The target is a dinitrogenase iron-molybdenum cofactor biosynthesis domain-containing protein from Piscirickettsiaceae: MKIAFSSPNGKTLAGHAGKCPGFVVMEVKEGDVTSSLRVKLAKDQVFSQLAGPLSALPEHPLQGIDKLVTKGCGEGLVRRLASDGIEVIVTDVDTPEAFMETLTKV

The starting binder is a nanobody of 121 residues: EVKLVESGGGLVQPGGSLRLSCAASGRIFSIDLMGWYRQTPGKQRDLVAGIFSDGSTNYGDSVKGRFTISRDNTKNTVYLQMNSLKPEDTAVYYCAALLRSEGSLALREYWGQGTQVTVSS

In silico complex, binder last:
Amino acid sequence: MKIAFSSPNGKTLAGHAGKCPGFVVMEVKEGDVTSSLRVKLAKDQVFSQLAGPLSALPEHPLQGIDKLVTKGCGEGLVRRLASDGIEVIVTDVDTPEAFMETLTKV
Amino acid sequence: EVKLVESGGGLVQPGGSLRLSCAASGRIFSIDLMGWYRQTPGKQRDLVAGIFSDGSTNYGDSVKGRFTISRDNTKNTVYLQMNSLKPEDTAVYYCAALLRSEGSLALREYWGQGTQVTVSS
Repeated sequence: MKIAFSSPNGKTLAGHAGKCPGFVVMEVKEGDVTSSLRVKLAKDQVFSQLAGPLSALPEHPLQGIDKLVTKGCGEGLVRRLASDGIEVIVTDVDTPEAFMETLTKV
Repeated sequence: EVKLVESGGGLVQPGGSLRLSCAASGRIFSIDLMGWYRQTPGKQRDLVAGIFSDGSTNYGDSVKGRFTISRDNTKNTVYLQMNSLKPEDTAVYYCAALLRSEGSLALREYWGQGTQVTVSS
């Protein structure tokens, strides 16, 4: 399972996922983080700039994620990601690591 | 507004039992996960038990075989039956849920206020 965290600085969670240029992507197996990578998006790859659904963009750096975790996400983006099978989780937790220690370990 | 309310904490002797309850109330669309965490001073919260929407459960290693989580879906309520209590189980027990409120498509974490469990002779 792959989880993307909106995190322009690679350290803390941020809001405004639709305009976010940077993410931390963790791969999780059986509740354990097996990899953690910083991912930067090009200007035309930021969610608010996409011309179509993420599922139609095989070269997109966030292709294949199962969940998006953020401090804030517009309802339009939540709907678009849901249609691609991507679940959005909104949290007040400050870091990706702190989030992974919550009840939402999937 | 969604609220989680815990009850059932207290003081008990080693080897005793307690049953915790947590009710989720408010404008809830769906609940993905409910459960319990515990925290002692100066430590991070540890998973105690969780129950998913499909009925599957997960337990912390130190409580397996002694604690049982169950739920009543008609009341959005989970219970934690705590048997064979040890002094090491002394902590604040927090109810937590991952759920969608009505009018939102996103999941969000909710936490209760916590209830103290003290195991001492």

The nanobody's CDR3 loop lies along a target strand running from Glu87 to Thr91 and reaches the helix carrying Val78 and Arg79. Next door, binder Leu33 in CDR1 and Tyr37 in the framework meet the target's tail around Thr102 and Leu103. Residues are numbered sequentially along each chain, without an antibody numbering scheme. Every structure and every effect on binding here is a computational prediction, not a measurement.

What does R108L do to the starting design? Predicted affinity is lower. Binder Arg108, in CDR3, rests against target Val90 and forms a salt bridge with Asp92. Leucine cannot pair with an acid, which may be why this variant has no reliable bound model.

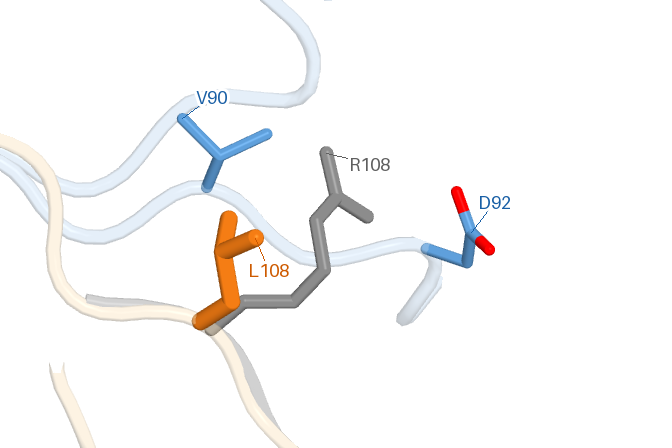
R108L beside target Val90 and Asp92, with the old side chain in gray, the new one in orange and target residues in blue. In every panel, a dashed line is a polar contact in that particular model; the text follows the consensus of the predictions, so the two can differ.

How does N58R+S101L fare? It is predicted to bind more tightly and becomes the running best. In CDR2, Asn58 has no lasting contact, whereas the longer Arg58 reaches target Val106. Position 101 in CDR3 finds no consistent partner as either serine or leucine. Elsewhere, binder Phe52 meets target Val106, Trp111 meets target Thr102, and Arg108 pairs with target Glu75. The direct contact hints at Arg58, but the two swaps arrive together and cannot be credited separately.

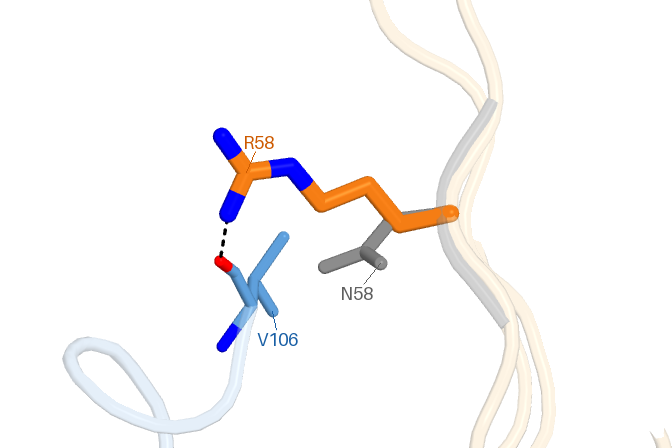
N58R near target Val106, with the old binder laid onto the new pose.

What about R108L on this new background? Predicted affinity is much lower. The swap now removes a salt bridge to target Glu75, and the binder's placement becomes uncertain. Arginine finds an acidic partner in both backgrounds, suggesting that its charge matters here.

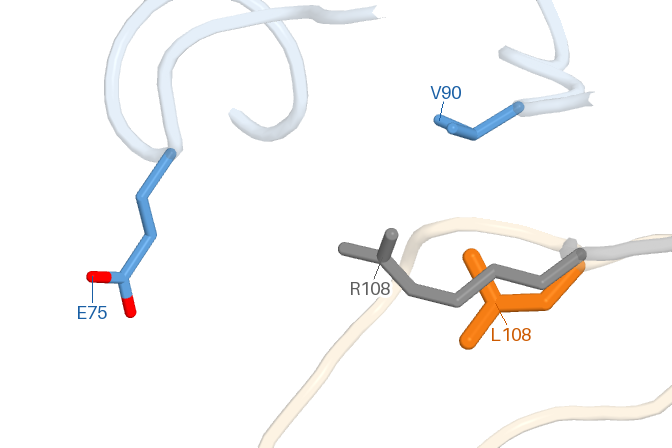
R108L with target Glu75 and Val90.

And R100Y, elsewhere in CDR3? This variant is predicted to bind far more weakly. Binder Arg100 forms a salt bridge with Glu87 at one end of the target strand. No dependable pose emerges with tyrosine, plausibly because a neutral ring cannot replace that charge pair.

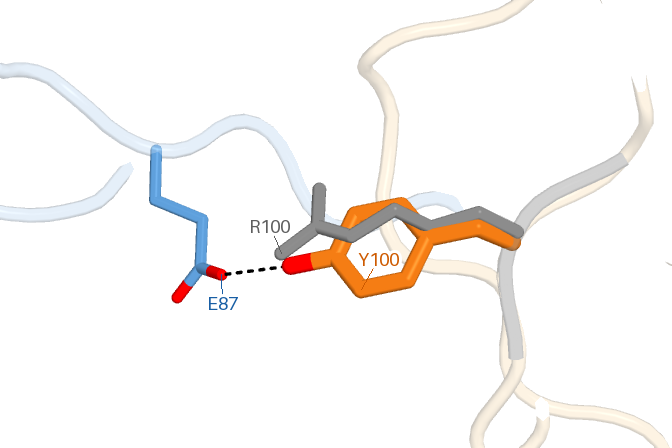
R100Y with target Glu87.

What happens with R58V+A106Y? Predicted affinity is far lower. In the running best, binder Arg58 touches target Val106, and Ala106 in CDR3 sits against target Val78. The variant shortens one side chain and greatly enlarges the other. With no trustworthy model of the complex, the contacts cannot say which swap is responsible.

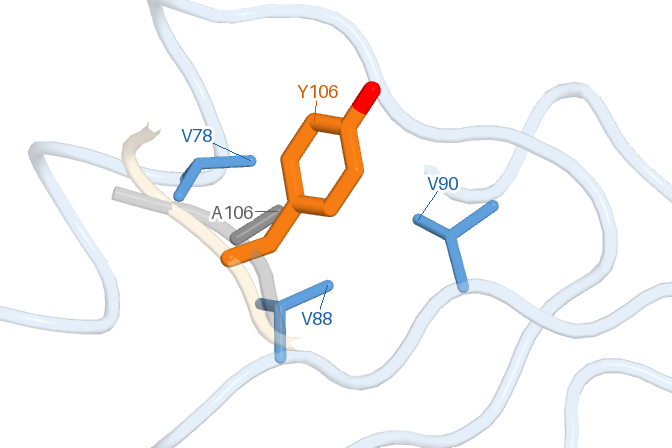
The A106Y swap with target Val78, Val88 and Val90.

How does R58W compare? It is predicted to bind more weakly. Tryptophan loses arginine's contact with target Val106 and gains no stable replacement. A long, flexible side chain may reach the target's tail more easily than a rigid ring.

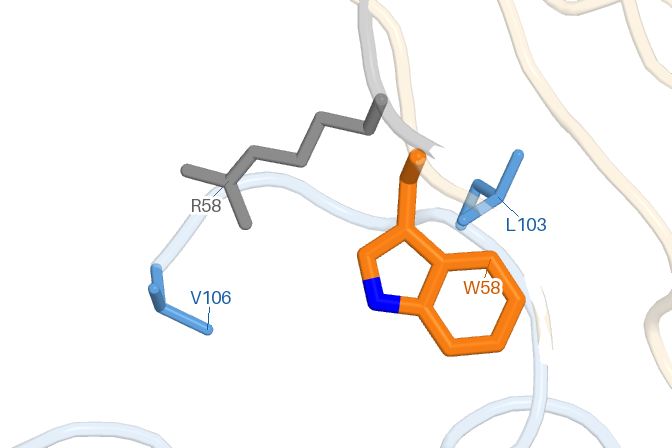
R58W with target Leu103 and Val106.

What does L107Q do in CDR3? Predicted affinity is lower. Binder Leu107 makes backbone hydrogen bonds with target Val88 and Val90, as neighboring strands do in a sheet, while its side chain lies against Glu87 and Ile89. Glutamine could make the same backbone bonds, yet the variant has no settled pose. That points to a role for leucine's nonpolar packing.

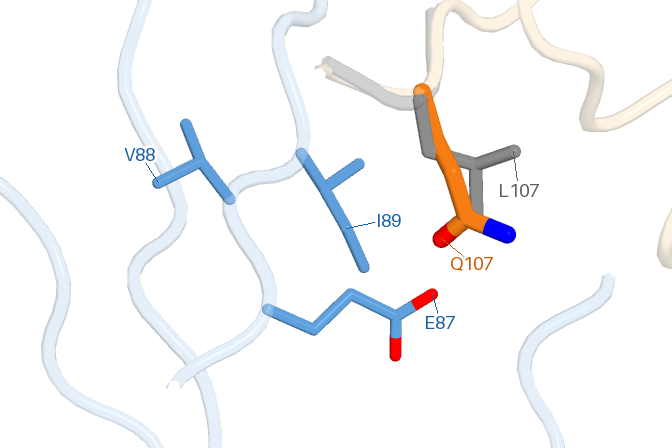
L107Q with target Glu87, Val88 and Ile89.

Where does S104A+L105F leave the design? It is predicted to bind more weakly. In the running best, these CDR3 residues face the target helix, Ser104 hydrogen bonding to Glu75 and Leu105 leaning on Arg79. Alanine removes the hydroxyl and phenylalanine adds bulk. Either could unsettle the fit, and the variant's pose is too uncertain to tell.

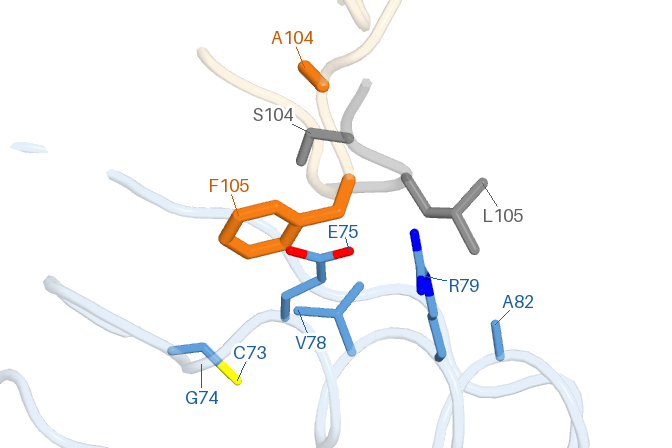
S104A+L105F with target residues including Glu75, Val78, Arg79 and Ala82.

What comes of E109Q? Predicted affinity is much higher, and this variant becomes the running best. Like the glutamate before it, Gln109 in CDR3 pairs its backbone with target Val90, hydrogen bonds to Thr91 and Thr102, and rests on Thr91. It also touches target Phe99, while binder Trp111 gains a contact with Val93. Tucking a charged carboxylate away from water is costly, so the likely advantage of a neutral amide is that it keeps the hydrogen bonds at a lower price.

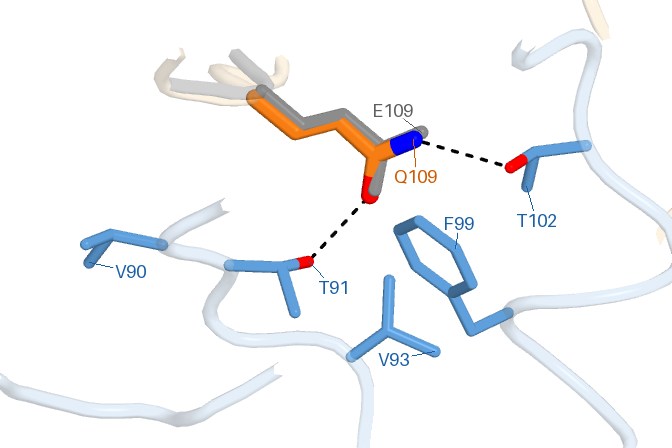
E109Q with target Val90, Thr91, Val93, Phe99 and Thr102.

What is the effect of one extra methyl group, in S104T? The variant is predicted to bind more weakly. Binder Ser104 hydrogen bonds to target Glu75, but threonine only presses against it. Binder Arg108 also loses its salt bridge to Glu75, and Arg58 and Trp111 lose their contacts with target Leu103 and Val93, respectively. A new salt bridge from binder Asp54 to target Lys105 apparently does not compensate.

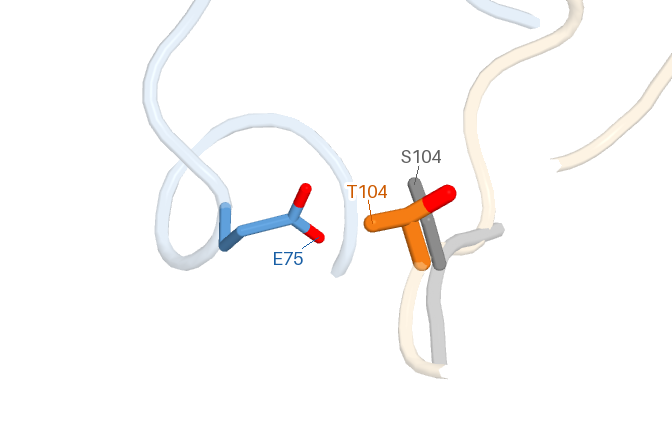
S104T with target Glu75.

How does an aromatic ring fare, in L107F? Predicted affinity is probably lower, though the call is uncertain, and the running best stands. The backbone bonds to target Val88 and Val90 survive, but the side chain's contact shifts from Ile89 to Glu87. Binder Arg100 loses its salt bridge to that same glutamate, and Trp111 leaves target Val93. The ring may be intruding on the neighboring charge pair.

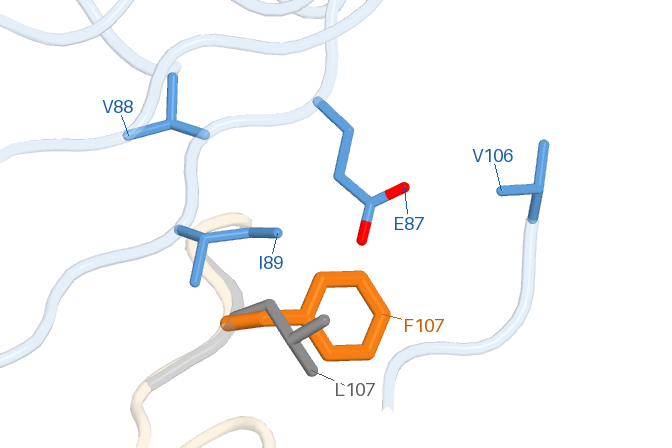
L107F with target Glu87, Val88, Ile89 and Val106.

What does L33N do in CDR1? This variant is predicted to bind more tightly and is carried forward as the running best. Both leucine and asparagine lie against target Leu103, so the contacts do not explain the gain. A smaller, polar side chain may simply be more comfortable in this spot.

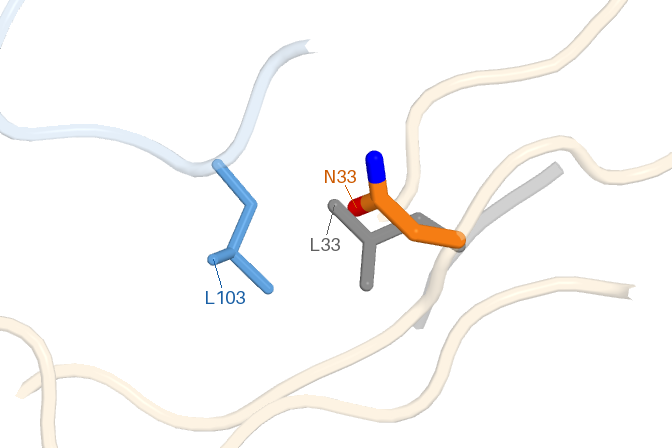
L33N with target Leu103.

And Q109L? Predicted affinity is much lower. Leucine keeps the backbone bond to target Val90 and touches Thr102, but gives up the hydrogen bonds to Thr91 and Thr102 and the contact with Phe99. Binder Leu47 and Trp111 lose contacts too, and Asp32 comes close to the like-charged target Glu87, although Tyr37 and Ser56 gain contacts with the tail. Taken with E109Q, this suggests that position 109 benefits from being neutral only if it can still hydrogen bond.

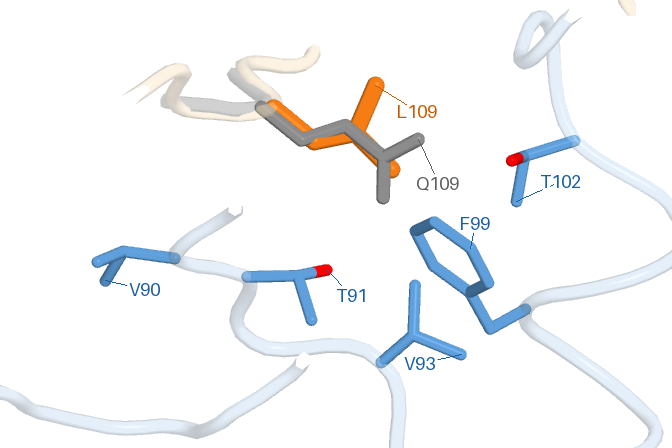
Q109L with target Val90, Thr91, Val93, Phe99 and Thr102.

What follows from L107D+Q109S? The pair is predicted to bind far more weakly. Backbone pairing holds, but binder Asp107 loses leucine's packing on target Ile89 and puts a negative charge beside Glu87. Binder Ser109 still bonds to target Thr91 but no longer reaches Thr102 or Phe99. Trp111 comes away from target Val93 and Thr102, while other contacts form along the tail. Charge repulsion and lost reach could both contribute.

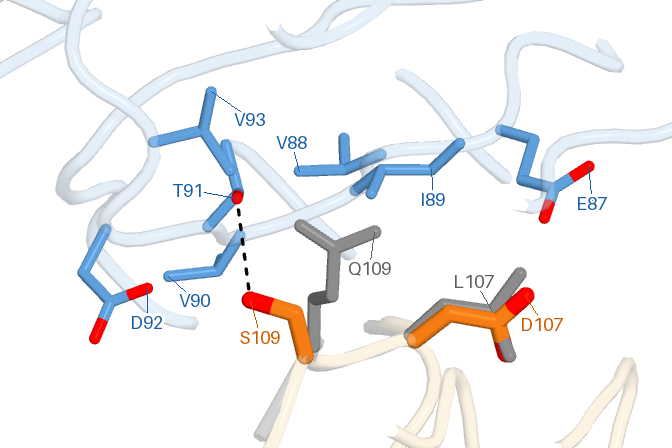
L107D+Q109S along target residues Glu87 through Val93.

How about N33V+A106W? Predicted affinity is far lower. In the running best, binder Asn33 touches target Leu103, and Ala106 fits against target Val78 and Val88. The variant cannot be placed with confidence. Tryptophan may be too large for alanine's spot, but the branched valine at 33 could matter as well.

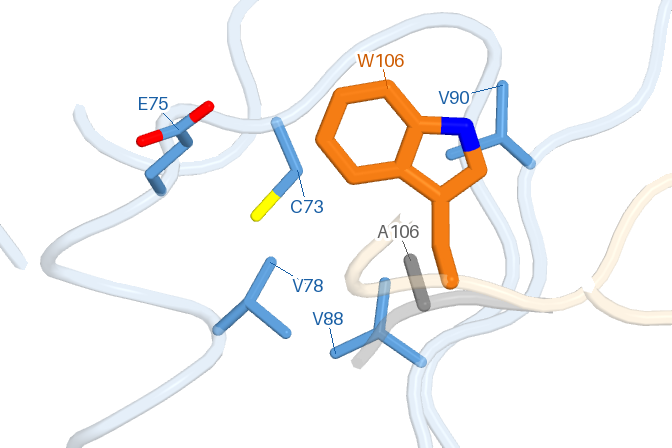
The A106W swap with target Cys73, Glu75, Val78, Val88 and Val90.

What does reversing a charge with R108E do? The variant is predicted to bind more weakly. In this running best, Arg108 lies on target Val90 without a salt bridge, and glutamate keeps that contact. However, binder Gln109 loses its hydrogen bond to target Thr102, Trp111 trades packing on Val93 and Thr102 for a hydrogen bond to Asp92, and Phe52 picks up target Thr104. Since leucine also fares poorly here, a positive charge seems to suit this acidic neighborhood.

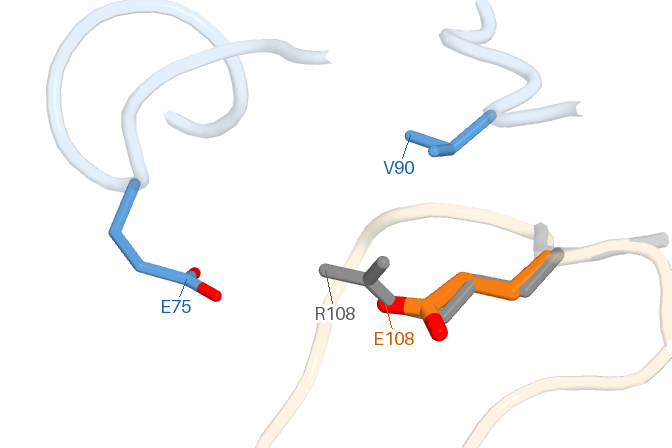
R108E with target Glu75 and Val90.

What does A106Y do by itself? Predicted affinity is about the same, so the running best keeps alanine. Tyrosine retains the contacts with target Val78 and Val88 and adds Val90, and binder Arg108 pairs with target Asp92. There is evidently room for a ring in this model, though the added contacts bring no clear benefit. This casts suspicion on R58V in the earlier pair, with the caveat that the background has changed.

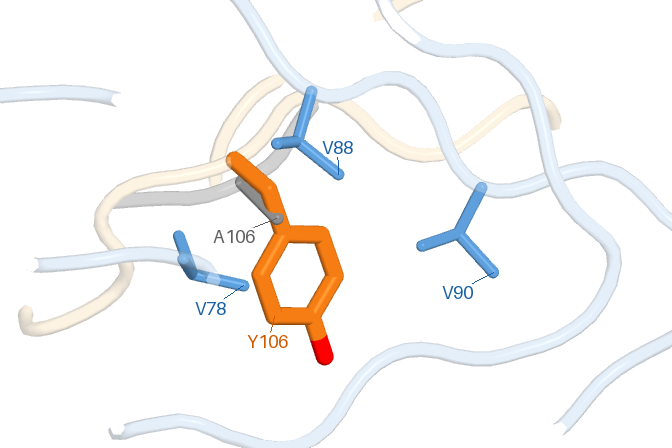
A106Y with target Val78, Val88 and Val90.

What happens with N33G? Predicted affinity is much lower. Glycine has no side chain to meet target Leu103, and new contacts from binder Tyr37, Gln109 and Trp111 do not appear to make up for it. Leucine and asparagine both reach Leu103, so some side chain seems necessary here. Glycine may also loosen CDR1.

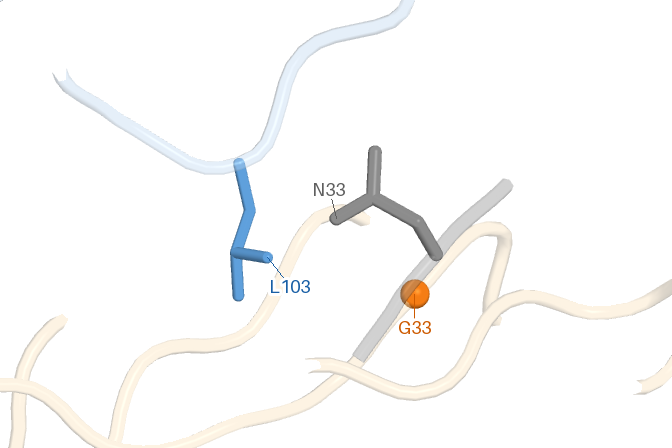
N33G with target Leu103.

How does G50Q+L107K turn out? It is predicted to bind more weakly. In CDR2, Gly50 only grazes target Leu103, while Gln50 hydrogen bonds to target Thr104 and the backbone of Thr102. Binder Lys107 keeps the backbone pairing and gains a salt bridge with target Glu87, but leaves Ile89. Meanwhile, binder Leu47 and Phe52 lose target Leu103, and Tyr37 moves its hydrogen bond from that residue's backbone to Thr102's. The new polar bonds seem not to repay the lost nonpolar packing, though neither swap is tested alone.

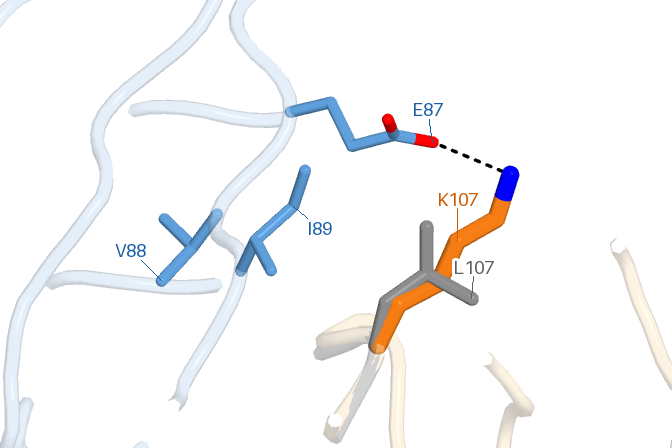
The L107K swap with target Glu87, Val88 and Ile89.

The best design overall carries L33N+N58R+S101L+E109Q, has a confidently modelled interface, and is predicted to bind much more tightly than the start: EVKLVESGGGLVQPGGSLRLSCAASGRIFSIDNMGWYRQTPGKQRDLVAGIFSDGSTRYGDSVKGRFTISRDNTKNTVYLQMNSLKPEDTAVYYCAALLRLEGSLALRQYWGQGTQVTVSS

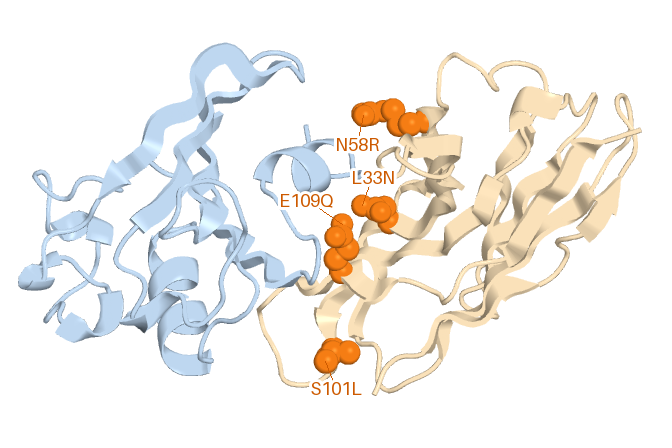
The final complex, with the target in pale blue, the binder in pale orange and side chains that differ from the start as orange spheres.

So what does this target want from a binder? The predictions favor a CDR3 that pairs its backbone with target Val88 and Val90 through binder positions 107 and 109. At 107 they favor leucine, whose nonpolar side chain covers target Ile89. At 109 they favor glutamine, which is neutral and long enough to hydrogen bond with both target Thr91 and Thr102.

Around that core, they favor arginines at binder positions 100 and 108 near the target's acidic residues, and serine at 104 to bond with Glu75. Binder Leu105 rests on the helix, and position 106 accepts alanine or tyrosine about equally. A second patch centers on target Leu103, surrounded by binder Asn33, Tyr37, Leu47, Phe52 and Arg58, with Trp111 nearby on target Val93 and Thr102. Here the predictions prefer a compact amide at 33 and a long, flexible side chain at 58.

For predicted affinity, the things to avoid are an acid at binder position 108 or 109, leucine in place of Arg108 or Gln109, a polar replacement for Leu107, glycine at 33, and swaps that give up the bonds to target Glu75 and Glu87 or the packing around Leu103.